# Fitting a minibinder to a DUF4325 domain

How does one small protein cover a surface that is part acidic, part polar and part greasy? This site, on a DUF4325 domain-containing protein from Hymenobacteraceae, set carboxylates and small polar groups beside tyrosines and a leucine. Charged groups give up water reluctantly, while hydrocarbon surfaces call for a matching shape.

The target sequence: MHINAPTFDLMALVGGTSTNDEGAKLYTALAPAIASGQVVRLSLHGATPMATSFLNSSFGELIDHYGIAAVRHSIKLVSFLPSHATRMKDYLDSYRVLEAA

The starting binder, 94 residues long: DLVERLVAQLLAAGISPERFRETLRALGAADGRSLADPAALEAFIAALGDVPPEVRALLRELFGGRPDDEADERFLVLRVRFRVARERQERARQ

The predicted pose of the binder on its target:
């Protein structure tokens, strides 16, 4: 964990986790950090369940543009529930399976 | 099966995965709606511009009339498969 890395509050940034435009807000907030190789913390405190449309427009777009390695390097999830971690893992695993096929 | 056919038609028509994603992002940022929504789907098809009738038909079949969750999952499959297919095509030409 990078103690000095800035922390972004997911729900404050996007307001909801159900739609493509909410995901686009997260994309816009995180993309500069990934592009510059900066590490940031993303707090999932209070996050509602992350719909596939939200993930498609946020993490899906980030991975398409920058690659999974850059996203994993730059974005550290904090203050998450086990359900958040499972959802993110399942999404990323599905992405990897589709890529390999 | 529908995804593979759509990807093949998009590549044959010279439509890039980047153009495809940029088109959706511009509409999604303005609207937020899923492609399962008929108005959003038709706006997306129109925004792609001059595409073959087969591409339009496959897009409607893949996304139209479906629950939002299903349409969103199909979109994930399409996006990844389209990018991978384009990468394979580019490597084959090297």
């Amino acid at each position: 964990m990078h103690i000095n890395a800035p922390t972004f509050d997911l729900m404050a940034l996007v307001g909801g986790t159900s739609t493509n435009d909410e995901g686009a807000k997260l994309y816009t907030a995180l993309a500069p950090a990934i592009a510059s190789g900066q590490v940031v913390r993303l707090s999932l405190h209070g996050a509602t369940p992350m719909a596939t449309s939200f993930l498609n427009s946020s993490f899906g777009e980030l991975i398409d543009h920058y690659g999974i390695a850059a996203v994993r390097h730059s974005i550290k999830l904090v203050s998450f529930l086990p359900s958040h971690a499972t959802r993110m893992k399942d999404y990323l695993d599905s992405y990897r399976v589709l890529e390999a096929a | 099966d529908l995804v593979e056919r759509l990807v093949a038609q998009l590549l044959a028509a010279g439509i890039s995965p980047e153009r495809f994603r940029e088109t959706l992002r511009a509409l999604g940022a303005a609207d937020g709606r899923s492609l399962a929504d008929p108005a959003a789907l038709e706006a997306f098809i129109a925004a792609l511009g001059d595409v073959p009738p087969e591409v339009r038909a496959l897009l409607r079949e893949l996304f139209g009339g479906r629950p939002d969750d299903e349409a969103d999952e199909r979109f994930l499959v399409l996006r990844v498969r389209f990018r991978v297919a384009r990468e394979r095509q580019e490597r084959a030409r090297q």

Every structure and outcome here was computed, and none was measured. Each variant was built on and compared with the reference, the best design up to that point.

## 1. R56Q

Binder R56, in helix 4, had no steady contact with the target. The predicted effect of R56Q on binding was neutral. Glutamine made no steady contact either, so this position probably mattered little. The starting design remained the reference.

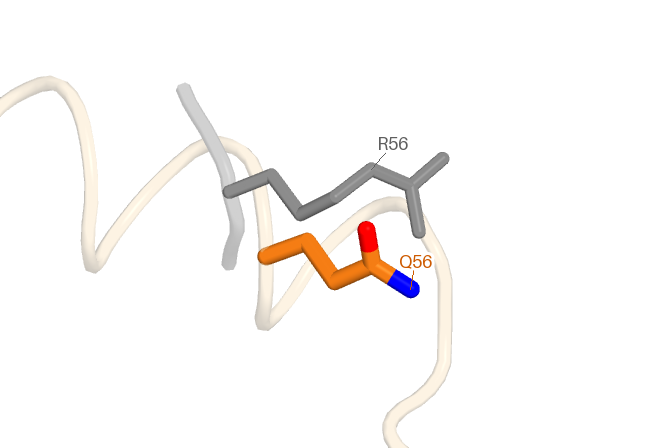
R56Q, with no target residue near enough to draw; close-ups show old side chains in gray, new ones in orange and target residues in blue. Only one of the repeated predictions is pictured each time, with dashes for its possible hydrogen bonds; some don't hold up in repeat predictions, and the text doesn't count them.

## 2. V80R

In binder helix 5, V80 rested against target Y95, L98 and E99. V80R was likely a major setback for predicted binding. No reliable pose emerged, perhaps because a long, charged side chain could not fit where compact valine had sat.

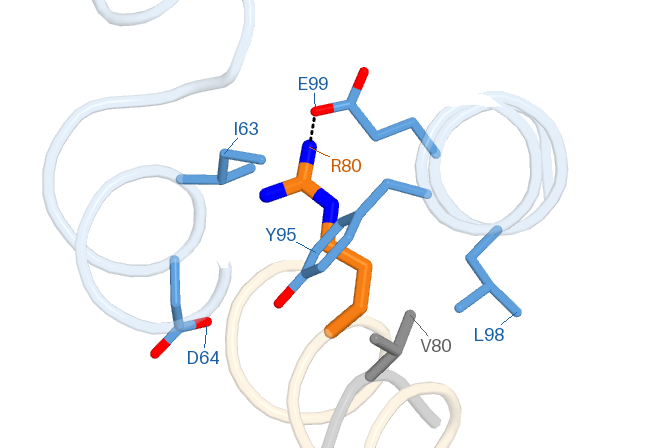
V80R with target I63, D64, Y95, L98 and E99.

## 3. R83Q

A turn further along, binder R83 formed salt bridges with target D64 and E99 and a hydrogen bond with Y95. R83Q yielded a binder predicted to grip far less firmly. Its placement was uncertain. Glutamine, shorter and neutral, presumably could not span those acids.

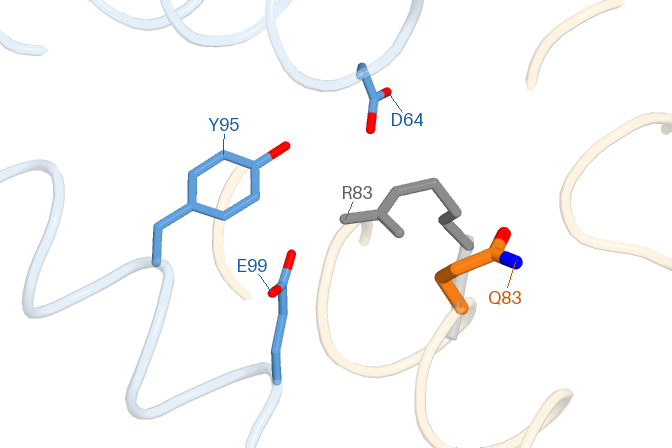
R83Q with target D64, Y95 and E99.

## 4. R21K, V80A and R83H

Binder R21, in helix 2, paired with target E61 and D64, while V80 and R83 met the area around target Y95. The computed outcome of replacing all three was a large loss. No convincing complex formed. Losing R83 might have sufficed, but the substitutions could not be separated.

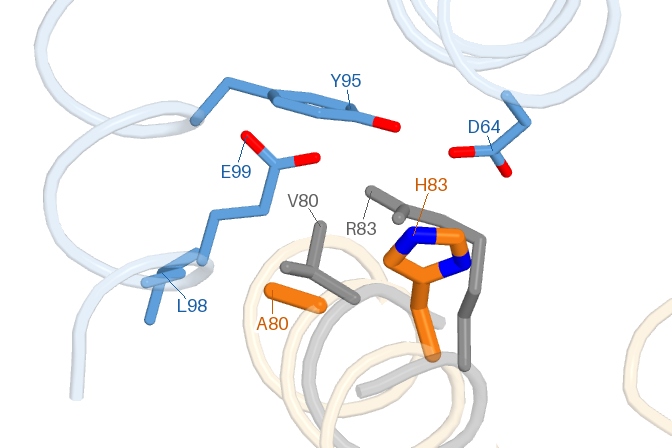
R83H and V80A, laid onto the earlier pose, with target D64, Y95, L98 and E99.

## 5. G28Y, D72E and R88Q

Binder G28, in helix 2, grazed target D21. In helix 5, D72 lay against target T52 and S53, its backbone hydrogen-bonded to N56, and R88 bonded to the backbone of target A101.

The predicted effect was favorable, and this variant became the reference. Y28 packed against target N20, and E72 added hydrogen bonds to target N20 and N56. Q88 had no steady partner, and binder R21 traded its salt bridges for a hydrogen bond to target H65. Fuller coverage around N20 may have helped, though no single substitution could claim credit.

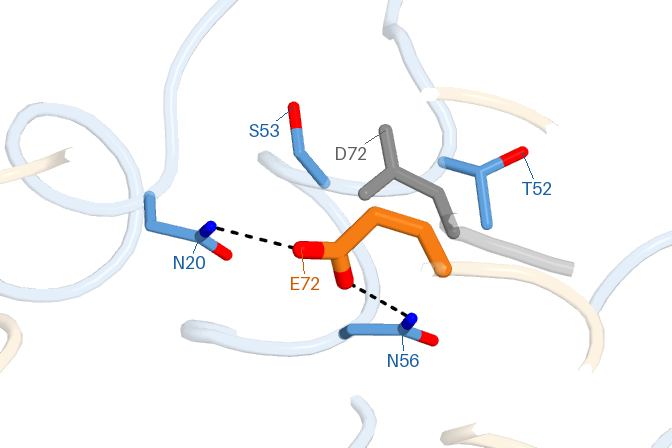
D72E with target N20, T52, S53 and N56.

## 6. E72R

Binder E72 now sat among target N20, T52, S53 and N56. E72R was likely a severe setback in modelled binding. The binder found no dependable pose, suggesting that this polar niche suited a carboxylate better than a bulky cation.

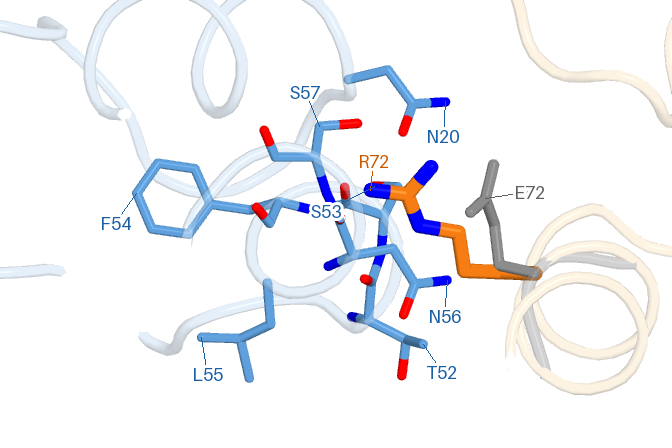
E72R, laid onto the earlier pose, with target N20 and T52 through S57.

## 7. L24R

Binder L24, in helix 2, made no lasting target contact. L24R gave a binder expected to hold on far more firmly, and it became the reference. Arginine hydrogen-bonded to target N20, while binder Y28 gained packing on target A24 and a hydrogen bond to E61. The benefit may therefore have involved the seating of the whole helix.

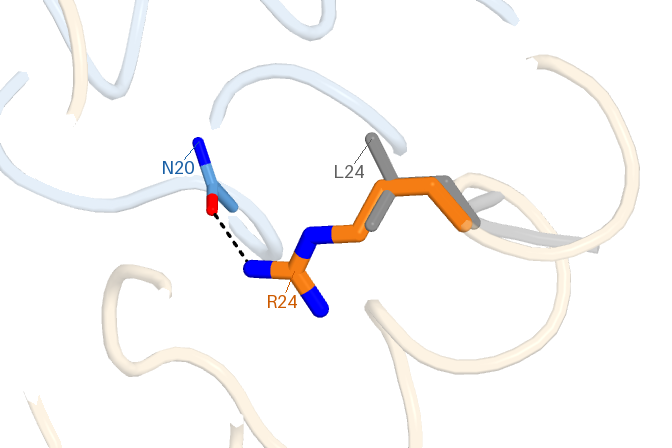
L24R with target N20.

## 8. R79Q

From helix 5, binder R79 formed salt bridges with target E61 and D64 and hydrogen bonds to the backbone of N56 and G60. For R79Q, the predicted outcome was a heavy loss. Glutamine managed only a hydrogen bond to target D64, apparently lacking the charge and reach to serve the rest.

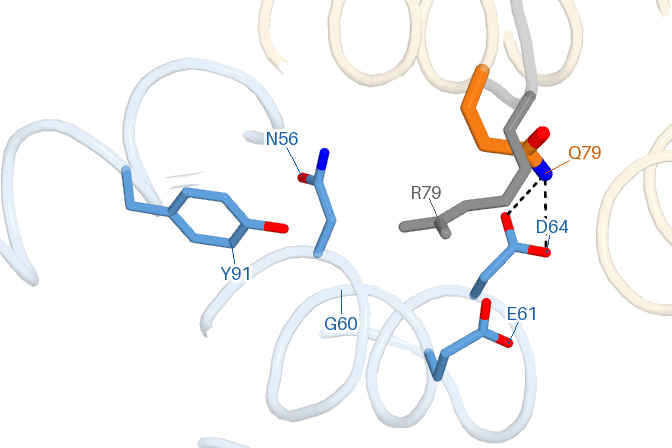
R79Q with target N56, G60, E61, D64 and Y91.

## 9. G32H, S34N and L76T

Binder loop residues G32 and S34 brushed the region around target N20, while L76, in helix 5, nestled against target Y91, Y95 and L98. The computed effect was unfavorable. The loop remained peripheral, and T76 exchanged that packing for a hydrogen bond to target N56. Lost hydrophobic contact was a plausible cause, though it was not isolated.

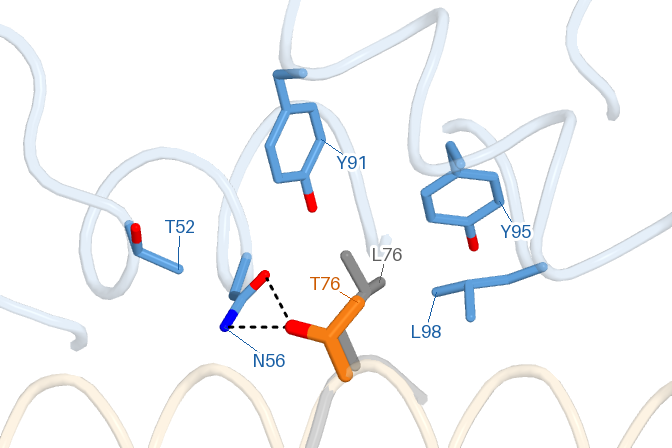
L76T with target T52, N56, Y91, Y95 and L98.

## 10. E72K

Binder E72 still hydrogen-bonded to target N20 and N56. E72K was likely a large step backward for predicted binding. Lysine bonded only to target S53, and binder R24 and Y28 lost contacts too. As with arginine, a long cation seemed ill suited here.

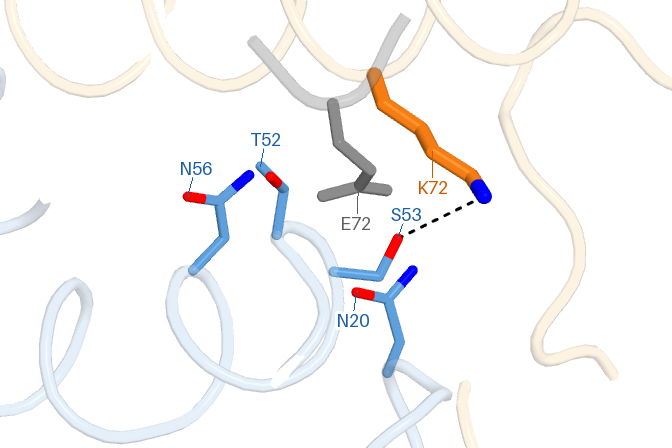
E72K with target N20, T52, S53 and N56.

## 11. Y28F, R33Q and V80Q

Binder Y28 covered target N20, A24, S57 and E61, hydrogen-bonding to the last. Loop residue R33 skimmed target N20, and V80 lay on target Y95, L98 and E99.

This variant was predicted to grip much less firmly. F28 had no steady contact, Q33 stayed marginal, and Q80 shifted to target S94 and L98. Either the missing hydroxyl or the new polarity at binder position 80 could have unsettled the pose.

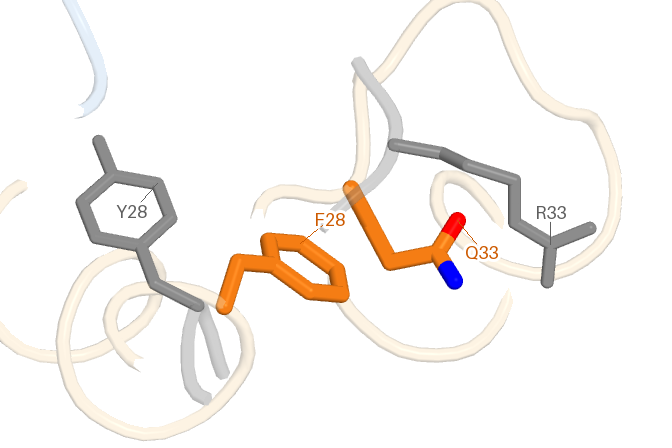
Y28F and R33Q, with the old binder laid onto the new pose and no target residue near enough to draw.

## 12. R21L, R25Y and V77M

Binder R21 touched target E61, D64 and H65, its helix neighbor R25 lay on target Y27 and E61, and V77, in helix 5, met target L98. The modelled outcome was a loss. Y25 preserved the packing, but L21 kept only target D64 and M77 lost steady contact. Removing positive charge beside an acidic surface may have contributed.

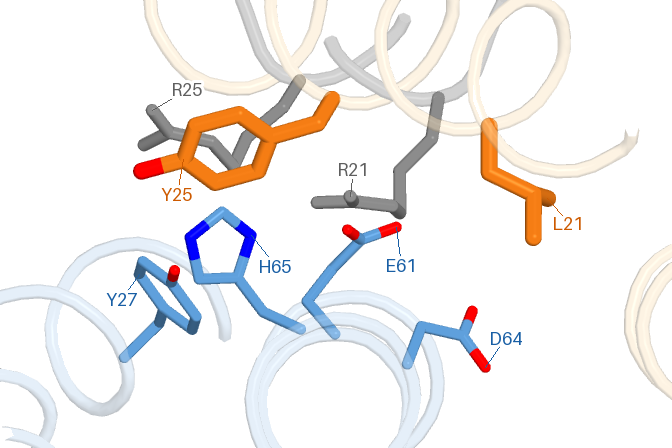
R25Y and R21L with target Y27, E61, D64 and H65.

## 13. R21Y

Binder R21 packed against target E61 and D64 and hydrogen-bonded to H65. The predicted effect of R21Y was unfavorable. Like leucine, tyrosine retained only target D64, and binder R83 lost its bond to target Y95. A flexible, charged side chain probably matched this edge better.

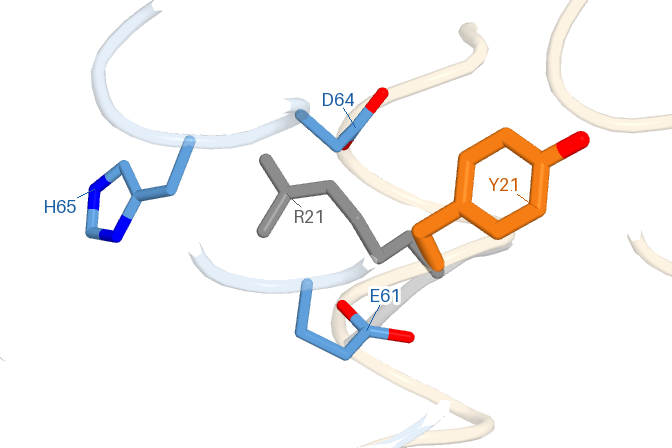
R21Y with target E61, D64 and H65.

## 14. Y28L, A29E and S34D

Binder Y28 spanned target N20, A24, S57 and E61, whereas A29 and S34 only brushed the target. Together, the substitutions were likely a serious setback for computed binding. L28 reached only target N20, and E29 grazed target T28. D34 bonded to target N20 as binder R24 let go of it. The smaller footprint at position 28, or extra acid near an acidic surface, could have been responsible.

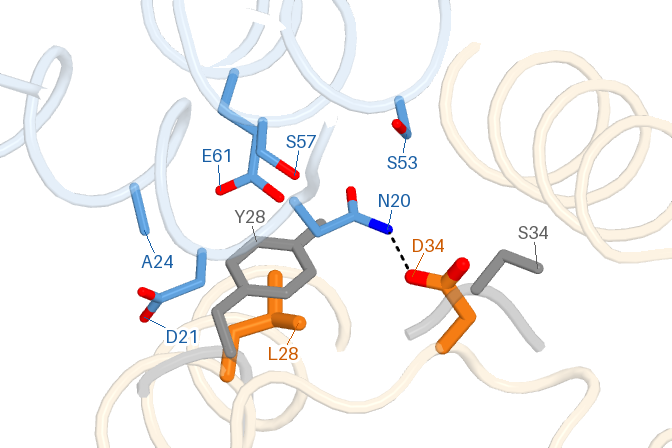
Y28L and S34D with target N20, D21, A24, S53, S57 and E61.

## 15. E72D

Binder E72 reached target N20 and N56 while resting on T52 and S53. E72D, restoring the starting residue, yielded a binder predicted to grip more firmly, and this became the reference.

The shorter aspartate hydrogen-bonded to the side chain and backbone of target S53. Binder R25 gained a salt bridge to target E61 and a bond to the S57 backbone, although R24 and Y28 lost their hydrogen bonds. Aspartate apparently fitted more snugly, hinting that variant 5 had gained through its other substitutions.

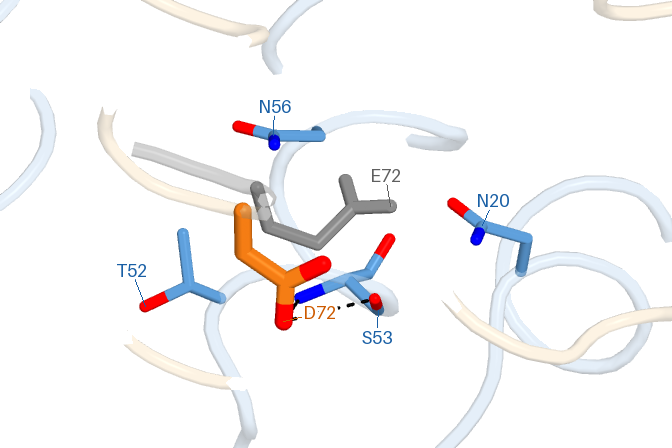
E72D with target N20, T52, S53 and N56.

## 16. R24Q, L76G and R83Y

Binder R24 now only grazed target N20, L76 lay on target Y91, Y95 and L98, and R83 bridged target D64 and E99. The predicted outcome was a large loss. No trustworthy pose appeared, consistent with the other replacements of R83, though blame could not be assigned.

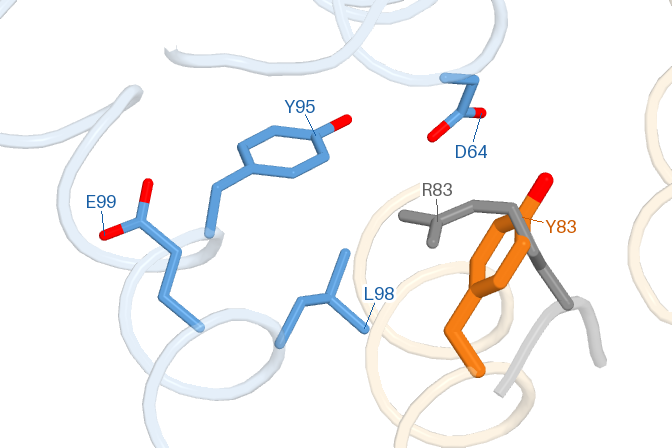
R83Y with target D64, Y95, L98 and E99.

## 17. L76I

Binder L76 fitted against target Y91, Y95 and L98. The computed effect of L76I was strongly unfavorable. Isoleucine kept target Y95 and L98 but touched N56 in place of Y91. It branches closer to the backbone than leucine, so shape probably mattered as well as greasiness.

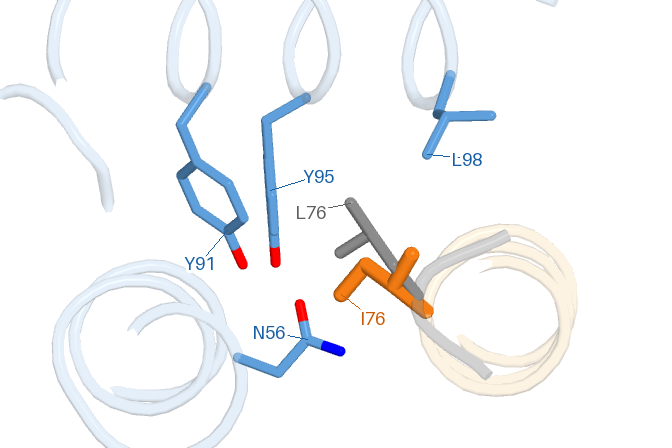
L76I with target N56, Y91, Y95 and L98.

## 18. Y28R

Binder Y28 lay across target N20, D21, A24 and S57. Y28R was likely a major setback in predicted affinity. Arginine packed on and bonded to target N20 alone, and binder R25 lost its hold on target A24 and S57. Tyrosine's broad, hydroxyl-tipped ring seemed hard to replace.

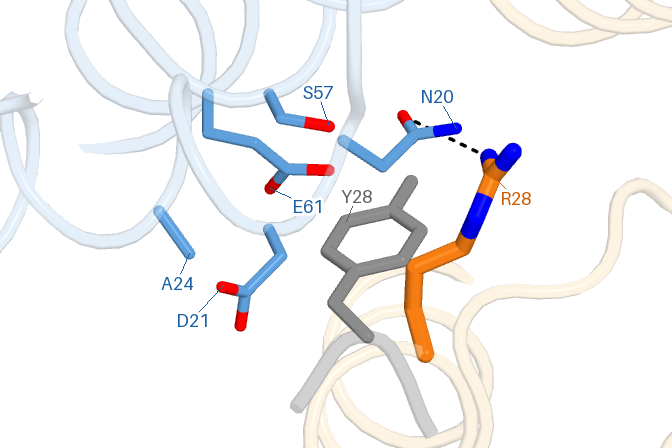
Y28R with target N20, D21, A24, S57 and E61.

## 19. L76G

Binder L76 again began against target Y91, Y95 and L98. L76G gave a binder expected to grip less firmly. Glycine scarcely reached target N56, presumably leaving the hydrophobic patch uncovered. The contacts did not explain why this cost less than isoleucine.

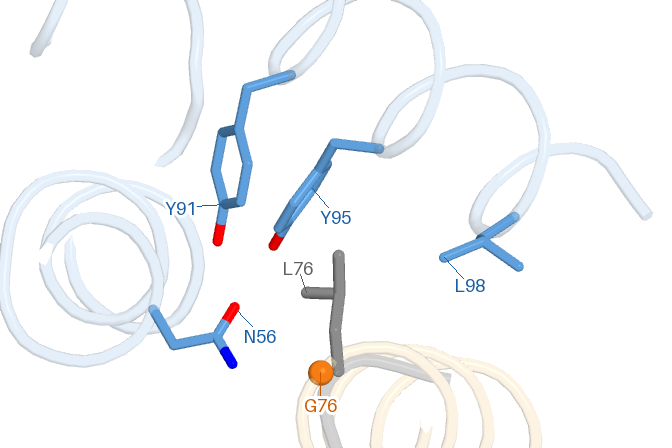
L76G with target N56, Y91, Y95 and L98.

## What the target wanted

Variant 15 was the best overall, with a confidently modelled interface and far better predicted binding than the start. It carried L24R, G28Y and R88Q.

Its sequence: DLVERLVAQLLAAGISPERFRETRRALYAADGRSLADPAALEAFIAALGDVPPEVRALLRELFGGRPDDEADERFLVLRVRFRVAREQQERARQ

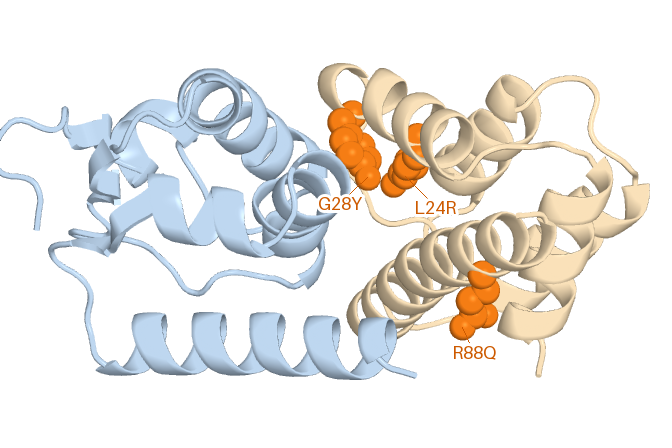
The final complex, with the target pale blue, the binder pale orange and side chains that differ from the start as orange spheres.

The predictions favored a binder whose helix 5 matched each kind of surface in turn. Short, acidic D72 met target T52, S53 and N56. L76 and compact V80 covered the patch around target Y95 and L98, flanked by binder V77 and V84. R79 and R83 supplied long, positive side chains for target D64 and, in R83's case, E99.

On helix 2, they favored Y28 across target N20, D21, A24 and S57, with R21 and R25 beside target E61. R24 brought a large predicted gain, although its direct hydrogen bond did not persist.

They argued against cations at binder positions 28, 72 and 80, neutral replacements for R21, R79 and R83, and shrinking or reshaping L76.